The target is an SseB family protein from Listeria monocytogenes: MNEQILLKNDDLLNIIKVLKTNYSKQVEEELYRQMQKSKLLLPAIIREENKISIVKIIDEKENEYLPVFTDWTNFQLYLDSTKESQPIVFTFNEYFNILVADLNLSGIVINPYSHNLVLSRENLNYLEKSQVNIQKGNKFL

The starting binder is a nanobody, numbered sequentially like the target: EVQLVESGGGLVQAGESLRLSCAASGSLLSDAIAGWYRQPPGKQREGVAAIITGDLEIYAESVKGRFAISKANAKNTVYLQMNSLRPEDTAVYYCKVYQGGRYYWGQGTQVTVSS

Co-folded model of the target and the binder:
């Protein structure tokens, strides 16, 4: 069995559902904390060991986003008949570094074919900086 | 302060190769995310290749199999090997480093590929 197939993010999914139906800043901060603990699936084209090309999705205004998925079921909604892309399991720091490497990315979209939660580069920069506060024991909710 | 100096650009014919260098000072590249961007004439700056943590190399699809990024930590230098050059690769090439929450850019080096 593949790590990608077994990946689960039940706590993160529950927070996403609450955020989409009843937004509050407290729920948004909990989303960020769960993202720091979570691993997500990213579609990639693997060229060689340690060499990849990332897959991007484009909105109506030609903004580019990194699509990310909480689980295999949501990744399968993305997957069409092509077999060029494969899911890779990434931590927040790893996919944040992709945004650092590609400044044309406007952010990420979590589960773009179901929950469709868009996080901007500004949101992700805030999340990255708040890791220092969490490490020092600062908590929010 | 971090400073980045690119070199190795020039005029070449289609099918030829070039190697770009980016010498860093004021920063250790082993602690940084480094990459190459390019700005084609009349177009927006675009990412070409980067090395992120864990030595993962990320490439733009347009340079698939033709370009290779590498890093020599002992020389504090990042390289871009560009093979099988095409006229559409004509651009100003920029080195970029991300460290300490900040982005640093080189001045750029011109690459011109004639048919």
């Amino acid at each position: 069995m593949n790590e990608q197939i077994l990946l689960k993010n039940d706590d993160l999914l529950n927070i996403i559902k609450v955020l989409k139906t009843n937004y509050s800043k407290q729920v948004e901060e909990e989303l960020y904390r769960q993202m720091q603990k979570s691993k997500l699936l990213l579609p990639a084209i693997i060229r060689e060991e340690n060499k990849i090309s990332i897959v991007k999705i484009i909105d109506e205004k030609e903004n580019e986003y990194l699509p990310v998925f909480t689980d295999w079921t949501n990744f399968q909604l993305y997957l069409d008949s092509t077999k060029e892309s494969q899911p890779i399991v990434f931590t927040f720091n790893e996919y944040f570094n992709i945004l650092v490497a590609d400044l044309n990315l406007s952010g990420i979209v979590i589960n773009p074919y179901s929950h469709n939660l868009v996080l901007s580069r500004e949101n992700l920069n805030y999340l990255e900086k708040s890791q220092v506060n969490i490490q020092k024991g600062n908590k929010f909710l | 302060e971090v400073q980045l100096v690119e070199s190795g650009g020039g005029l070449v014919q289609a099918g030829e190769s070039l190697r770009l260098s980016c010498a860093a000072s004021g920063s250790l590249l082993s602690d940084a995310i480094a990459g190459w961007y390019r700005q084609p004439p009349g177009k927006q700056r675009e990412g070409v290749a980067a090395i992120i943590t864990g030595d993962l190399e990320i490439y733009a699809e347009s340079v698939k199999g033709r370009f290779a990024i590498s890093k020599a930590n002992a020389k504090n230098t990042v390289y871009l090997q560009m093979n099988s050059l095409r006229p559409e690769d004509t651009a100003v090439y920029y080195c970029k480093v991300y460290q300490g929450g900040r982005y640093y850019w080189g001045q750029g080096t011109q690459v011109t590929v004639s048919s």

Every structure here, and every gain, loss or tie in binding, is computed rather than measured.

## Mutant 1: the CDR2 backbone

It would seem that E57L/Y59F lowers predicted affinity, so the starting design remains our template. Binder E57 and Y59 both pair their backbones with I52, in a target strand, and lean on neighbouring K51. In the mutant the pose shifts: L57 bonds to target I52 and I54, and F59 to target K56. The pairing has apparently slipped along the strand.

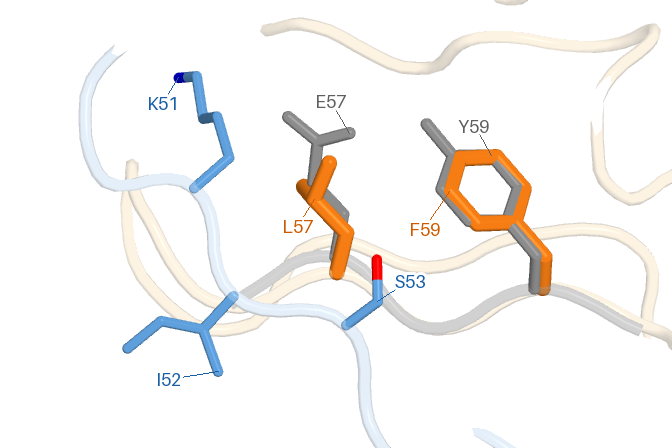
E57L/Y59F near target K51, I52 and S53, with the old binder laid onto the new pose, old side chains gray, new ones orange and target residues blue. These views use one predicted model apiece and draw its polar contacts as dashes; only those that persist from model to model count as bonds in the text.

## Mutant 2: two aliphatic residues

Versus the template, L56R/I58V is probably a far weaker binder. Both CDR2 residues originally rest on target I52, and L56 also reaches target N50 and F90. The mutant has no reliable pose to inspect, but adding a charge and shortening a side chain may suit this greasy patch poorly.

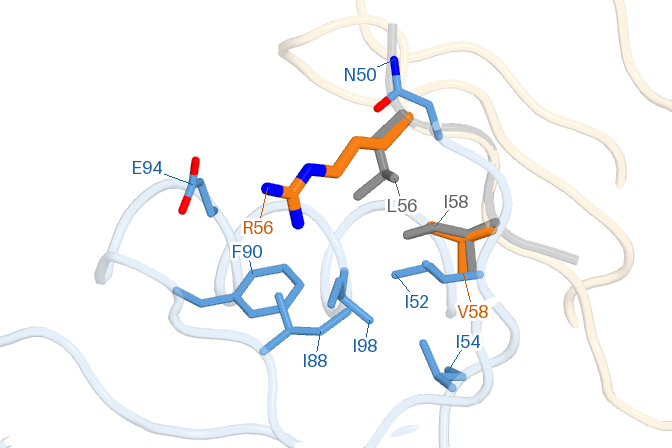
L56R/I58V with target N50, I52, I54, F90 and I98.

## Mutant 3: CDR1 and CDR3

Scoring I33V/Y103F suggests much poorer binding. In the template, CDR1's I33 touches N97 and V100 on a target helix, while CDR3's Y103 covers target V100 and L103. The edits remove only a methyl and a hydroxyl, yet no convincing pose emerges, and the contacts don't tell us why.

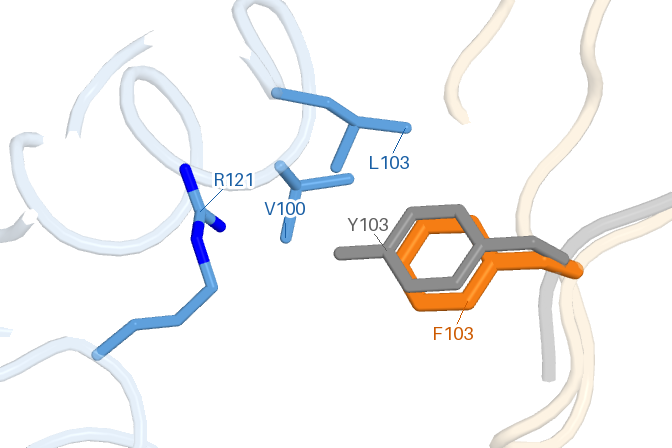
Y103F laid onto the earlier design's pose, beside target V100, L103 and R121.

## Mutant 4: longer side chains

T53Q/G101R is expected to improve binding greatly, and becomes the template. In CDR2, Q53 keeps threonine's hydrogen bond to target N97. In CDR3, glycine had no lasting contact, whereas R101 lies against the target's helical E128, K129 and V132 and forms a salt bridge with E128. That added surface is the likely explanation, although the edits are only tested together.

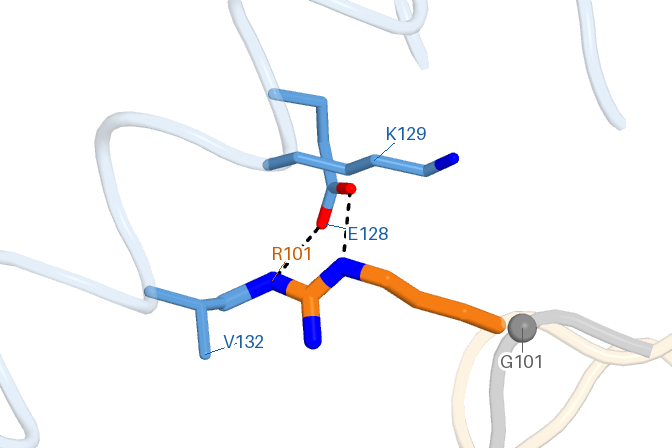
G101R with target E128, K129 and V132.

## Mutant 5: within CDR3

With K96L/Y103W applied, predicted binding is sharply reduced. Binder K96 donates a hydrogen bond to the backbone of target V100, which leucine cannot do. W103 still covers target V100 and L103, but CDR2 loses hydrogen bonds to target N97 and S53. The bulkier ring may be unsettling the fit, though we can't separate the two edits.

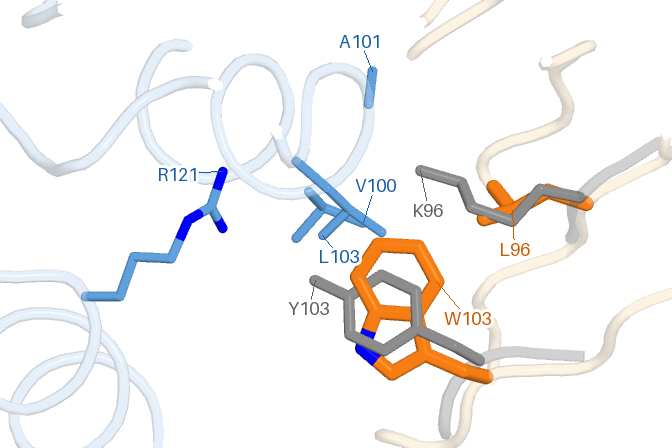
K96L/Y103W with target V100, A101, L103 and R121.

## Mutant 6: two tyrosines

The modelled interface after I33Y/E57Y is plausibly far less stable, and no trustworthy pose is found. The template's I33 sits against the target helix, and its E57 pairs with target N50 and I52. Either site might be too cramped for a ring.

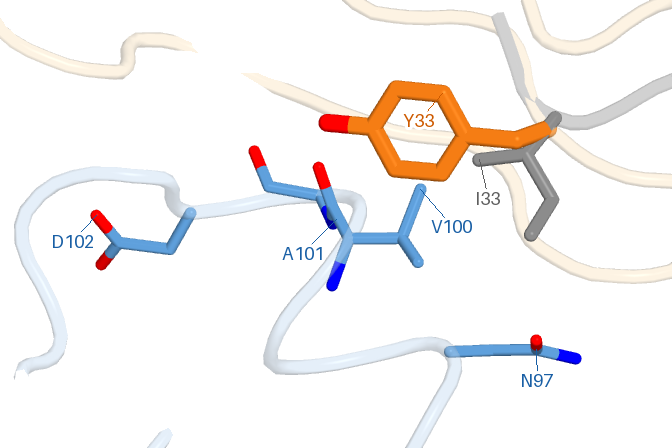
I33Y laid onto the earlier design's pose, beside target N97, V100, A101 and D102.

## Mutant 7: isoleucine to leucine

It would seem that I52L/I58L raises predicted affinity, and we carry both edits forward. Binder position 52 previously touched only target N97; as leucine it also reaches I98 and A101. Binder L58 gives up target I98 and lies along the strand at I52, S53 and I54. Moving the branch point outward may fit these surfaces better, even though binder Q53 loses its hydrogen bond.

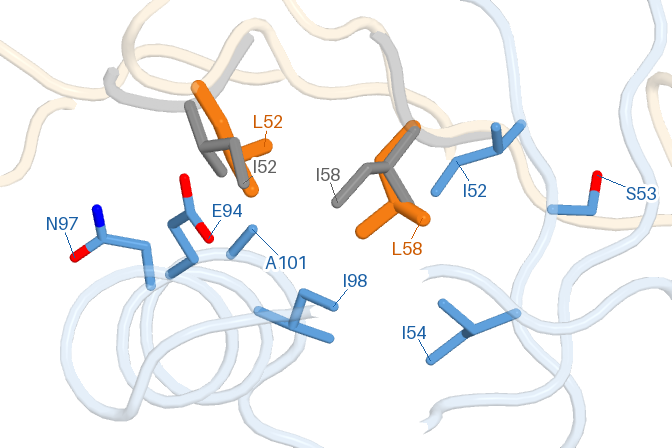
I52L/I58L with target I52, S53, I54, N97, I98 and A101.

## Mutant 8: removing two charges

Versus the template, D31T/K96M is probably the stronger binder, and takes its place. CDR1 position 31 makes no persistent contact before or after. M96 only grazes target V100 and A101, but binder Y103 now supplies the hydrogen bond to V100's backbone, while binder R101 keeps its salt bridge with less packing. So lysine is dispensable here, and perhaps an uncharged, flexible chain sits more easily beside this nonpolar surface.

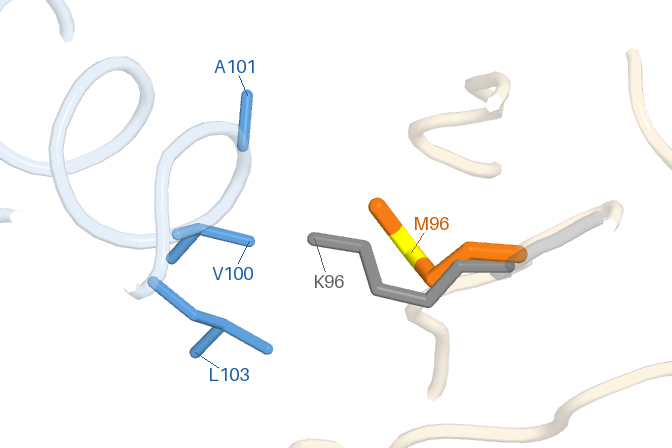
K96M with target V100, A101 and L103.

## Mutant 9: proline and asparagine

Scoring L56P/R101N suggests much poorer binding. Binder P56 trades leucine's contacts with target N50, I52 and F90 for I54, and two nearby hydrogen bonds to the target disappear. Binder N101, short and neutral, loses the salt bridge to target E128. Either loss could account for the drop.

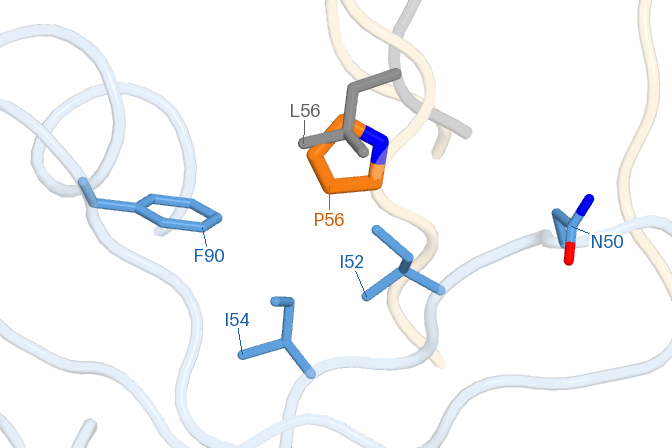
L56P with target N50, I52, I54 and F90.

## Mutant 10: leucine and aspartate

Q53L/Y103D is expected to weaken binding. Binder position 53 only brushes target N97 either way. D103, however, loses tyrosine's hydrogen bond and its packing on target V100 and L103, and framework Y37 loses a bond to that leucine's backbone. A small carboxylate is probably a poor cover for hydrophobic side chains.

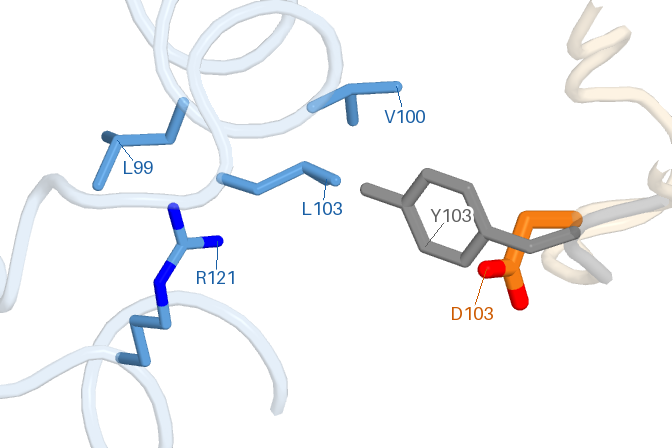
Y103D with target L99, V100, L103 and R121.

## Mutant 11: trimming CDR2

With E57D/Y59G applied, predicted binding is greatly reduced. The backbone hydrogen bonds at both positions survive, and D57 still touches target K51. What disappears is tyrosine's packing on that lysine. Backbone pairing alone seems insufficient, and glycine may also leave the strand too flexible.

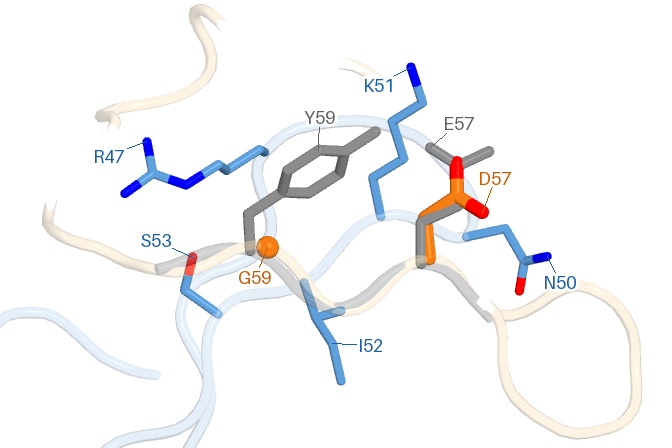
E57D/Y59G with target R47, N50, K51, I52 and S53.

## Mutant 12: the CDR2 turn

The modelled interface after G54T/L56D is plausibly much less stable. Binder T54 loses glycine's faint contact with target N50. D56 only skims N50 and abandons target I52 and F90, while binder L52 comes off target I98. Again, a charge seems ill suited to the hydrophobic patch, though threonine could also strain the turn.

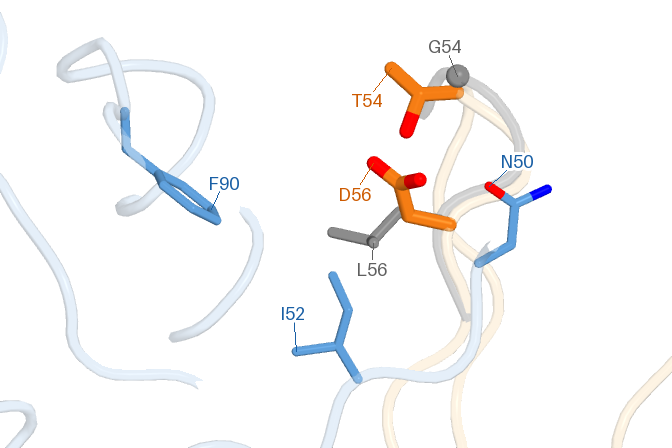
G54T/L56D with target N50, I52 and F90.

## Mutant 13: replacing two tyrosines

It would seem that Y59L/Y103F leaves predicted affinity far lower. Binder L59 hardly meets the target strand, losing the packing on K51 and the hydrogen bonds to I52 and S53. F103 still covers target V100 and L103, but has no hydroxyl for V100's backbone. Binder K64 also ends up near target R47, a potentially repulsive pairing.

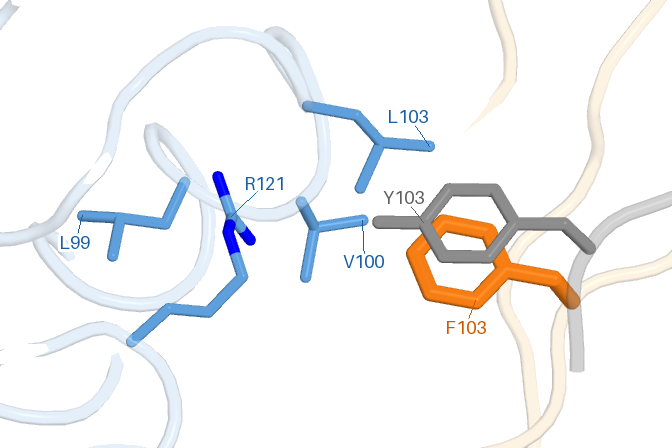
Y103F with target L99, V100, L103 and R121.

## Mutant 14: proline and isoleucine

Versus the template, Q53P/L58I is probably about as good a binder, and we keep the template. P53 rests on target N97, which glutamine only grazed. I58 retains leucine's contacts with target I52 and I54 and adds I98. Both positions seem to have some latitude, and extra contacts need not bring a gain.

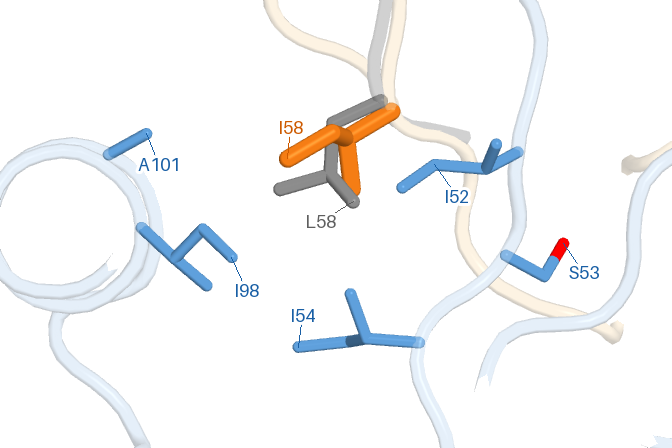
L58I with target I52, S53, I54, I98 and A101.

## Mutant 15: isoleucine and arginine

Scoring L56I/Y103R suggests much poorer binding. Binder I56 keeps target I52 and F90 but loses N50, and CDR2 rearranges, with Y59 leaving target K51 and E57 forming a salt bridge to it. Binder R103 preserves the hydrogen bond to target V100, but stops packing on it and approaches target R121. Charge repulsion and the disturbed strand may both contribute.

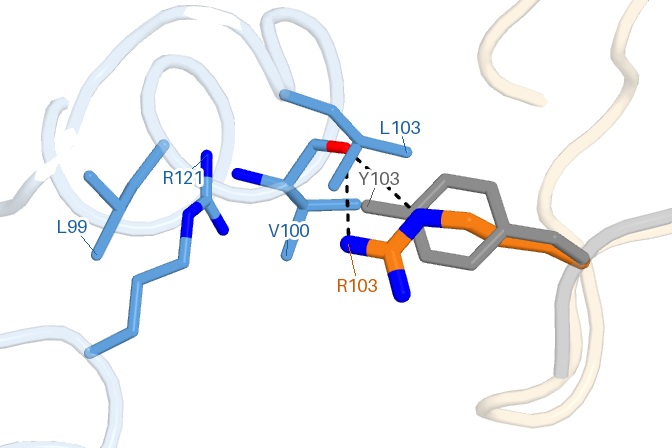
Y103R with target L99, V100, L103 and R121.

## Mutant 16: one smaller, one larger

L52V/D55Y is expected to weaken binding greatly, so the template stands. Binder V52 loses leucine's packing on target N97 and I98. Y55, replacing an aspartate that scarcely met target N50, packs and pairs with target I52, but binder L58 leaves that residue and E57 loses its bond to N50. The new contacts apparently come at the expense of better ones.

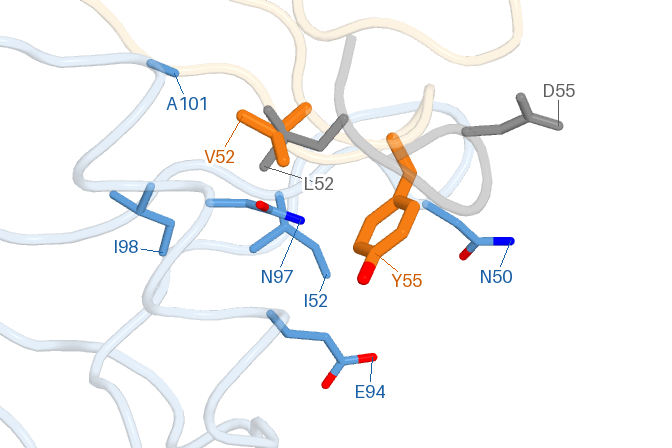
L52V/D55Y with target N50, I52, N97, I98 and A101.

## What this target wants

Our best design carries D31T/I52L/T53Q/I58L/K96M/G101R, has a confidently modelled interface, and is predicted to bind far better than the start: EVQLVESGGGLVQAGESLRLSCAASGSLLSTAIAGWYRQPPGKQREGVAAILQGDLELYAESVKGRFAISKANAKNTVYLQMNSLRPEDTAVYYCMVYQGRRYYWGQGTQVTVSS

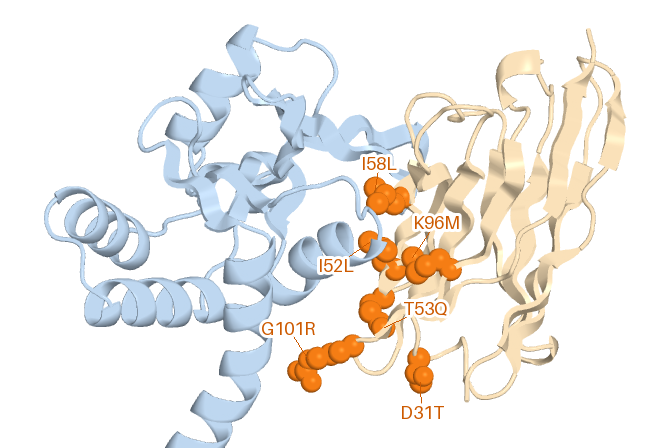
The final complex, with the target pale blue, the binder pale orange and the side chains that differ from the start as orange spheres.

Because edits come in pairs, single-position preferences are inferences. Along the target's N50 to I54 stretch, the predictions favor CDR2 backbone pairing through E57 and Y59, with the tyrosine ring against target K51. They favor leucine at binder 56, covering target I52 and F90, and leucine or isoleucine at 58.

On the target's N97 to L103 stretch, they favor hydrophobic cover from binder I33, L52, Y98 and W105, with Y37 and Y103 both packing and hydrogen bonding to the target backbone. Methionine suits binder 96, and 53 tolerates several side chains. At binder 101, they favor a long, positive arginine that reaches target E128.

They argue against charges at binder 56 or 103, shrinking 52 or 59, and edits that disturb the strand pairing. Even conservative replacements of L56, Y59 or Y103 appear only in mutants predicted to bind less well.